# Tuning a nanobody against a Chlamydiota DUF721 protein

A histidine stands out at this site: it projects from a helix beside a set of strands carrying valine, leucine and isoleucine, with two glutamates on nearby loops. The target is a DUF721 domain-containing protein from Chlamydiota, possibly just one domain of it, and the binder is a 112-residue nanobody. All structures and binding effects here are computed, and however believable, none has been measured.

Target sequence: MLSDVLVKIRETQQDRPDLVLAAWPEVIGPQLSTMTQAVSFSEGVLLVKVKNSTLHSLLSQHDKGKIIAGLKARFPRLQIENILFRIG

Starting nanobody: EVQLVESGGGLVQAGGSLRLSCVASGITISNDELAWYRQPPGNERDWVATIYGSRTYYADSVKGRFTVSRDNAKNTLYLQMNSLEPEDTATYYCWDHNAGIWGQGTLVTVSS

Co-folded model of the target and the binder:
């Protein structure tokens, strides 16, 4: 029972990128959720579209650690290596 | 001291090919998150492609036509552009996330 739940959680995080992408608005917050979009999660790398170069600079240089911590708080066994931000 | 310099832009007919180069100096790019962006005339800078480790990512508009690669021995990022379309006309910039810098850009003009 417990080991089955742990396996399911690990499989969900690794094999279900859709769940990680869907959590993005909660992690990033309402102010930024309309100006960003998580577009793929694969091999431990989350790709995020941002609206403009100002947000790209801000999120890339200052906020990755906080965002990764927020994702891990929601998915405690998440294996995330990096978040790659792109403009448009 | 630290800079990225793009080259390889020019005028090409639709359906043609170009290879852009981005040479880094003052830093080693071998482990960096690197990207190509483009800025069409009168428009905002748009993402084209990213390379991170052995992983590559492409905008939908260029997928299958453009290939990003890196030659660590030459400290150079490349963008191979095939099947060029007039909509690909833009100034192309390279970006190094780790150094936080842009290149100066190289102009690509695709004529119909």
């Amino acid at each position: 029972m417990l080991s089955d739940v742990l396996v399911k959680i690990r499989e969900t995080q690794q094999d279900r990128p859709d769940l990680v992408l869907a959590a993005w608005p909660e992690v990033i917050g309402p102010q930024l959720s309309t100006m960003t979009q998580a577009v793929s999660f694969s091999e431990g790398v989350l790709l995020v579209k941002v609206k403009n170069s100002t947000l790209h600079s801000l999120l890339s240089q200052h906020d990755k650690g906080k965002i990764i911590a927020g994702l891990k708080a929601r998915f405690p066994r998440l294996q995330i290596e990096n978040i790659l931000f792109r403009i448009g | 001291e630290v800079q990225l310099v793009e080259s390889g832009g020019g005028l090409v007919q639709a359906g043609g090919s170009l290879r852009l180069s981005c040479v880094a100096s003052g830093i080693t790019i071998s482990n960096d998150e690197l990207a190509w962006y483009r800025q069409p005339p009168g428009n905002e800078r748009d993402w084209v492609a990213t390379i991170y480790g052995s992983r590559t990512y492409y905008a939908d508009s260029v997928k299958g036509r453009f290939t990003v690669s890196r030659d660590n021995a030459k400290n150079t990022l490349y963008l191979q552009m095939n099947s060029l379309e007039p909509e690909d006309t833009a100034t192309y910039y390279c970006w190094d996330h780790n150094a936080g810098i842009w290149g100066q850009g190289t102009l690509v003009t695709v004529s119909s």

Numbering runs sequentially along each chain and follows no antibody scheme. At the start, the nanobody's framework residues Y37 and W47 meet the target around R86 and I87. CDR1 contributes E33, CDR2 lays Y52, R55 and Y57 across the strands, and CDR3 brings W95 and H97 to the region of target H56. Each mutant is made from, and compared with, the best design so far, called the reference.

## Mutant 1: R55M

R55M is predicted to be deleterious. The CDR2 arginine forms salt bridges with target E43 and E81 and hydrogen-bonds to the E43 backbone. Methionine rests against E43 and V45 but makes none of those bonds, which may explain the loss.

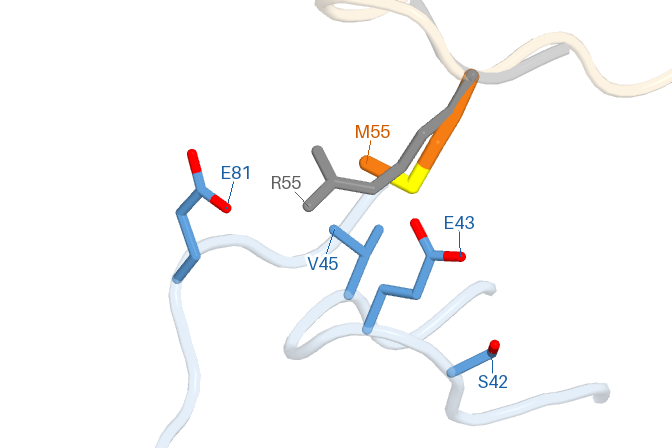
R55M near target S42, E43, V45 and E81, with the old side chain gray, the new one orange and target residues blue. Only one of the repeated predictions is pictured each time, with dashes for its possible hydrogen bonds; only those that persist from model to model count as bonds in the text.

## Mutant 2: Y52F and R55K

Together, Y52F and R55K are predicted to be strongly deleterious, and no reliable pose emerges. In the reference, Y52 lies against target V45, E81, N82 and L84 and hydrogen-bonds to E81. Phenylalanine lacks the hydroxyl, while lysine offers fewer hydrogen-bond donors than arginine. Either change could be responsible.

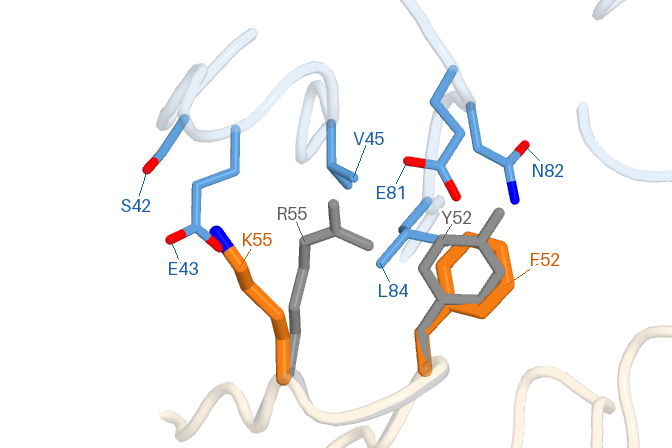
Y52F and R55K, overlaid on the reference pose, near target S42, E43, V45, E81, N82 and L84.

## Mutant 3: Y52S and H97W

Pairing Y52S with H97W is predicted to be highly deleterious. Serine removes the CDR2 ring, and tryptophan adds bulk where H97 meets target S60, Q61 and K64. With no trustworthy pose, the two effects cannot be separated.

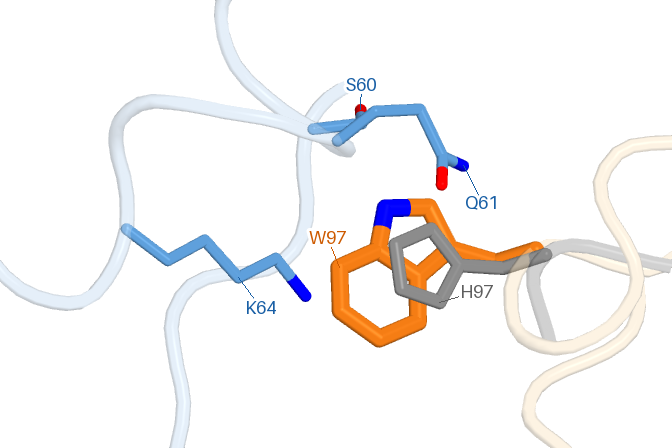
H97W, overlaid on the reference pose, beside target S60, Q61 and K64.

## Mutant 4: Y52E and R55K

The combination of Y52E and R55K is predicted to be deleterious. The pose shifts: E52 forms a salt bridge with target K64 and a hydrogen bond with N82, while K55 only grazes E81. Nanobody W47 and T50 gain packing, but E33 loses target K64 and L84, and Y37 loses its bond to H56. The new contacts apparently fail to repay the old.

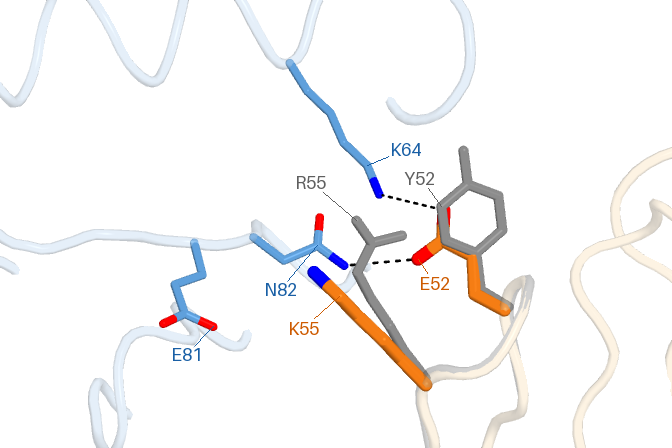
Y52E and R55K near target K64, E81 and N82, with the old binder overlaid on the new pose.

## Mutant 5: G100N

G100N, in CDR3, is predicted to be beneficial. Glycine hardly reaches target Q61, whereas asparagine settles against it, a reasonable match between polar amides. Nanobody Y52 also gains a hydrogen bond to target N82, so part of the benefit may be indirect. This mutant becomes the reference.

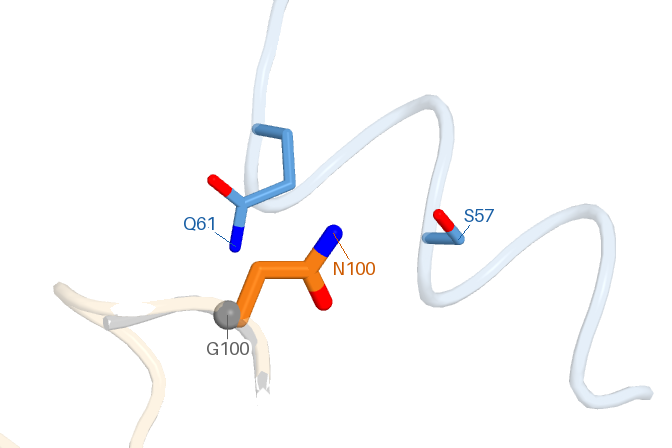
G100N beside target S57 and Q61.

## Mutant 6: E33F and N100H

A large deleterious effect is predicted for E33F with N100H. F33 still touches target L84 but cannot form the salt bridge to K64, and H100 keeps the Q61 contact. Hydrogen bonds from Y37 to target H56 and from the H97 backbone to Q61 also disappear. Lost polar contacts are a plausible cause, though neither change is isolated.

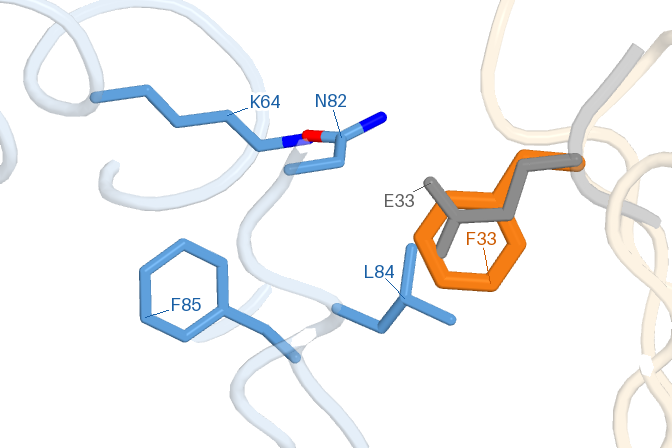
E33F among target K64, N82, L84 and F85.

## Mutant 7: R55M

With N100 present, R55M is predicted to be neutral, and the reference stays. Methionine again trades the salt bridges for packing on target E43 and V45. The contacts do not explain the difference from mutant 1, but the arginine appears dispensable in this background.

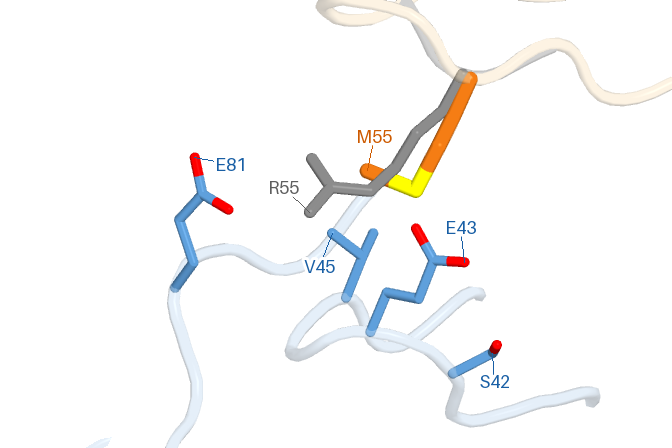
R55M beside target S42, E43, V45 and E81.

## Mutant 8: W95Y

W95Y is predicted to be severely deleterious. Both of these CDR3 side chains lie against target H56, so the contacts give no clear reason. Perhaps the broader indole covers the histidine better or supports the loop.

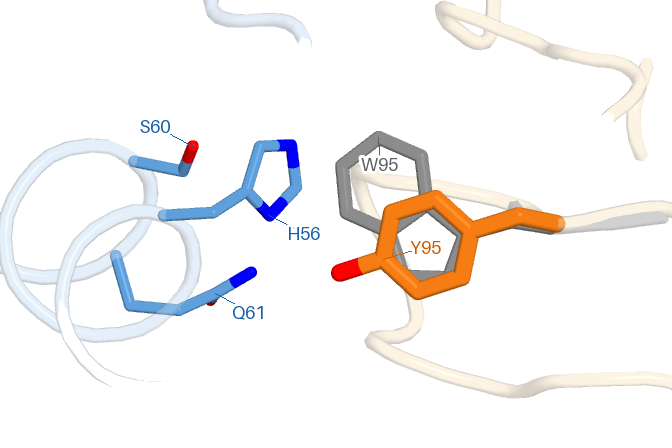
W95Y next to target H56, S60 and Q61.

## Mutant 9: Y52R

For Y52R the prediction is strongly deleterious, with no dependable pose. Tyrosine packs on target V45 and L84 while hydrogen-bonding to E81 and N82. Arginine could in principle pair with E81, but a flexible, charged chain probably replaces the ring poorly.

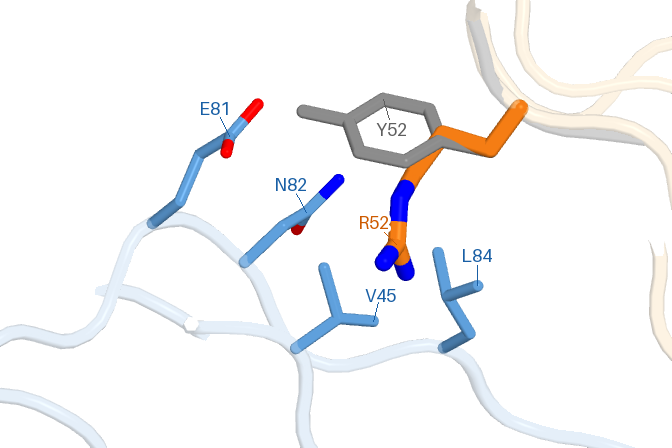
Y52R, overlaid on the reference pose, near target V45, E81, N82 and L84.

## Mutant 10: H97Y

H97Y is predicted to be markedly deleterious. Tyrosine keeps the hydrogen bond to the target S60 backbone and packs on K64, but both bonds to Q61 go, as does the bond from nanobody Y52 to N82. The larger ring may fit badly here.

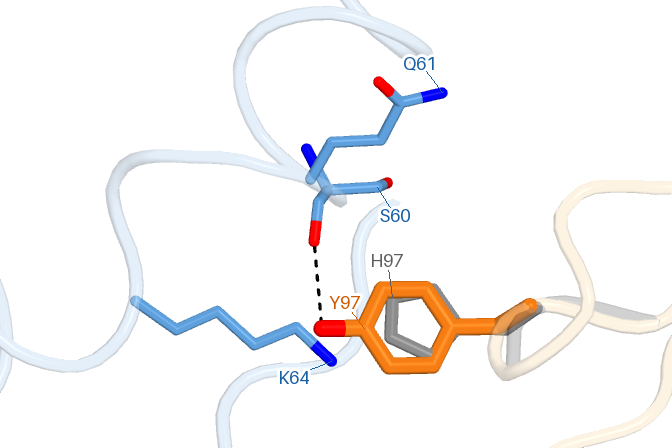
H97Y beside target S60, Q61 and K64.

## Mutant 11: Y52N

Y52N is also predicted to be highly deleterious, leaving the pose unresolved. Asparagine can hydrogen-bond, but is probably too short and polar to cover target V45 and L84 while reaching E81 and N82.

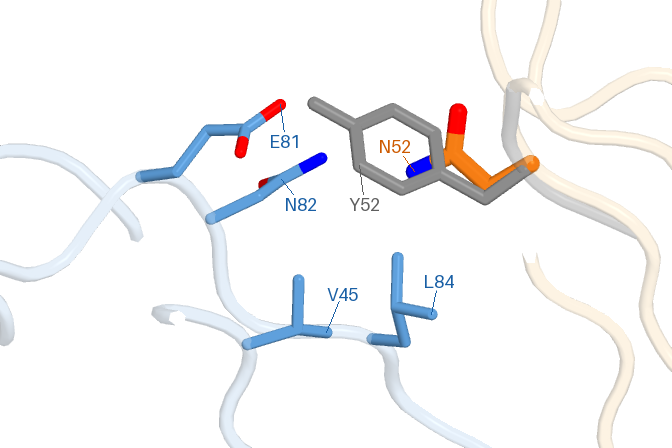
Y52N, overlaid on the reference pose, near target V45, E81, N82 and L84.

## Mutant 12: E33N

The predicted effect of E33N is deleterious. Asparagine keeps the contact with target L84 but loses the K64 salt bridge, and nanobody Y37 again lets go of H56. The negative charge seems useful in this reference.

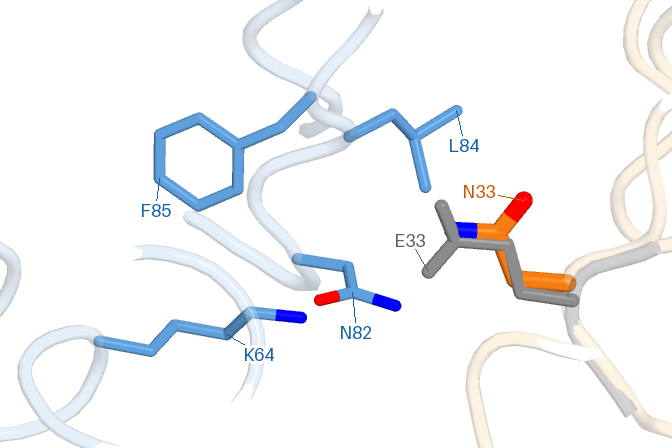
E33N among target K64, N82, L84 and F85.

## Mutant 13: R55M and H97T

R55M with H97T is predicted to be beneficial, and both are carried forward. M55 trades the salt bridges for packing on target S42 and E43, while T97 gives up S60 and Q61 to rest against H56. Nanobody Y57 gains target L47, and W95 gains I87. The E33 salt bridge, the Y37 bond to H56 and the backbone bond between W47 and I87 are all lost.

Better packing seems to outweigh those polar contacts. Since R55M alone is neutral in this background, the gain probably comes from H97T or from the pairing.

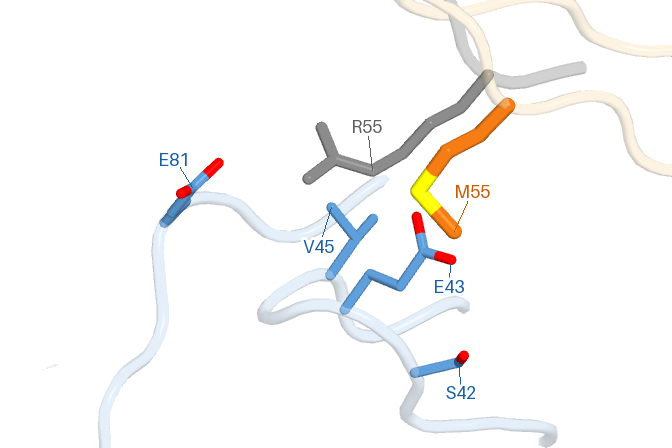
R55M near target S42, E43, V45 and E81.

## Mutant 14: Y57W

Y57W, in CDR2, is predicted to be beneficial and joins the reference. Tyrosine covers target L47 and L84. Tryptophan keeps both, extends to V45 and hydrogen-bonds to S40. A broad ring with its own NH donor seems well suited to a hydrophobic patch with a polar rim.

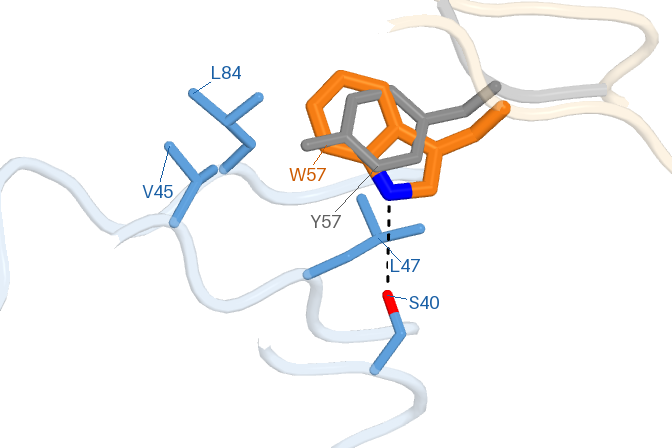
Y57W against target S40, V45, L47 and L84.

## Mutant 15: E33F and W57V

Combining E33F and W57V is predicted to be severely deleterious, and the complex cannot be placed with confidence. Valine is probably too small to span target V45, L47 and L84, and it cannot bond to S40. F33, replacing a glutamate that touches L84, may also contribute.

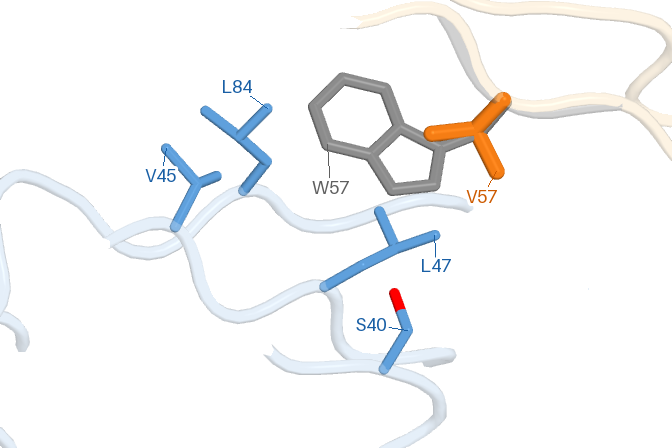
W57V, overlaid on the reference pose, near target S40, V45, L47 and L84.

## Mutant 16: W57L

W57L is predicted to be strongly deleterious. Leucine retains only target L84, and nanobody Y52 and M55 lose packing too. The E33 salt bridge to K64 returns, W47 touches target L47 and the N98 backbone bonds to Q61, yet these do not compensate. Hydrophobicity alone appears insufficient at position 57.

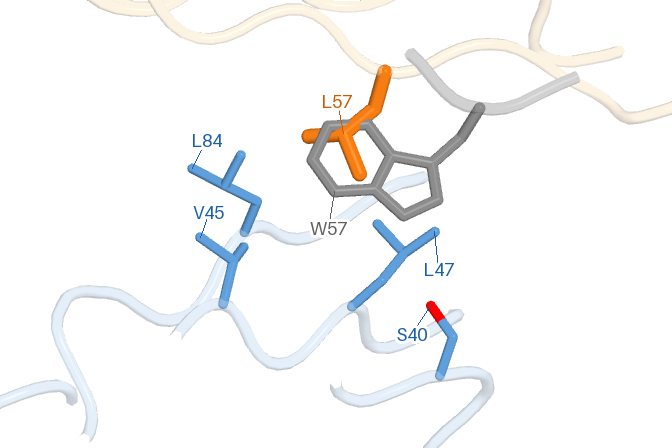
W57L beside target S40, V45, L47 and L84.

## What the target wants

The best design is mutant 14, carrying R55M, Y57W, H97T and G100N. It is predicted to bind far better than the start, with a confidently modelled interface.

Final nanobody: EVQLVESGGGLVQAGGSLRLSCVASGITISNDELAWYRQPPGNERDWVATIYGSMTWYADSVKGRFTVSRDNAKNTLYLQMNSLEPEDTATYYCWDTNANIWGQGTLVTVSS

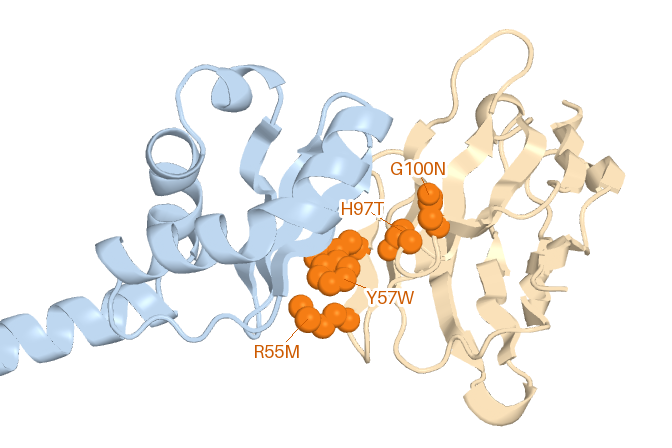
The final complex, with the target pale blue, the nanobody pale orange and side chains that differ from the start as orange spheres.

The predictions favor aromatic coverage of the target's strands. On the nanobody, that means W57 across target V45, L47 and L84 with a bond to S40, and Y52 on V45 and L84 with a bond to N82. W95 covers target H56 and I87. Framework Y37 and W47 meet I87 and R86, though neither is varied here.

Around that core, the predictions favor glutamate at nanobody position 33, asparagine at 100, and a small threonine at 97 paired with methionine at 55. They disfavor replacing Y52, shrinking W57 or W95, and putting a larger ring at 97. Salt bridges to target E43, E81 and K64 appear to matter in some backgrounds, but the best design does without them, so they are probably not worth keeping at the expense of packing.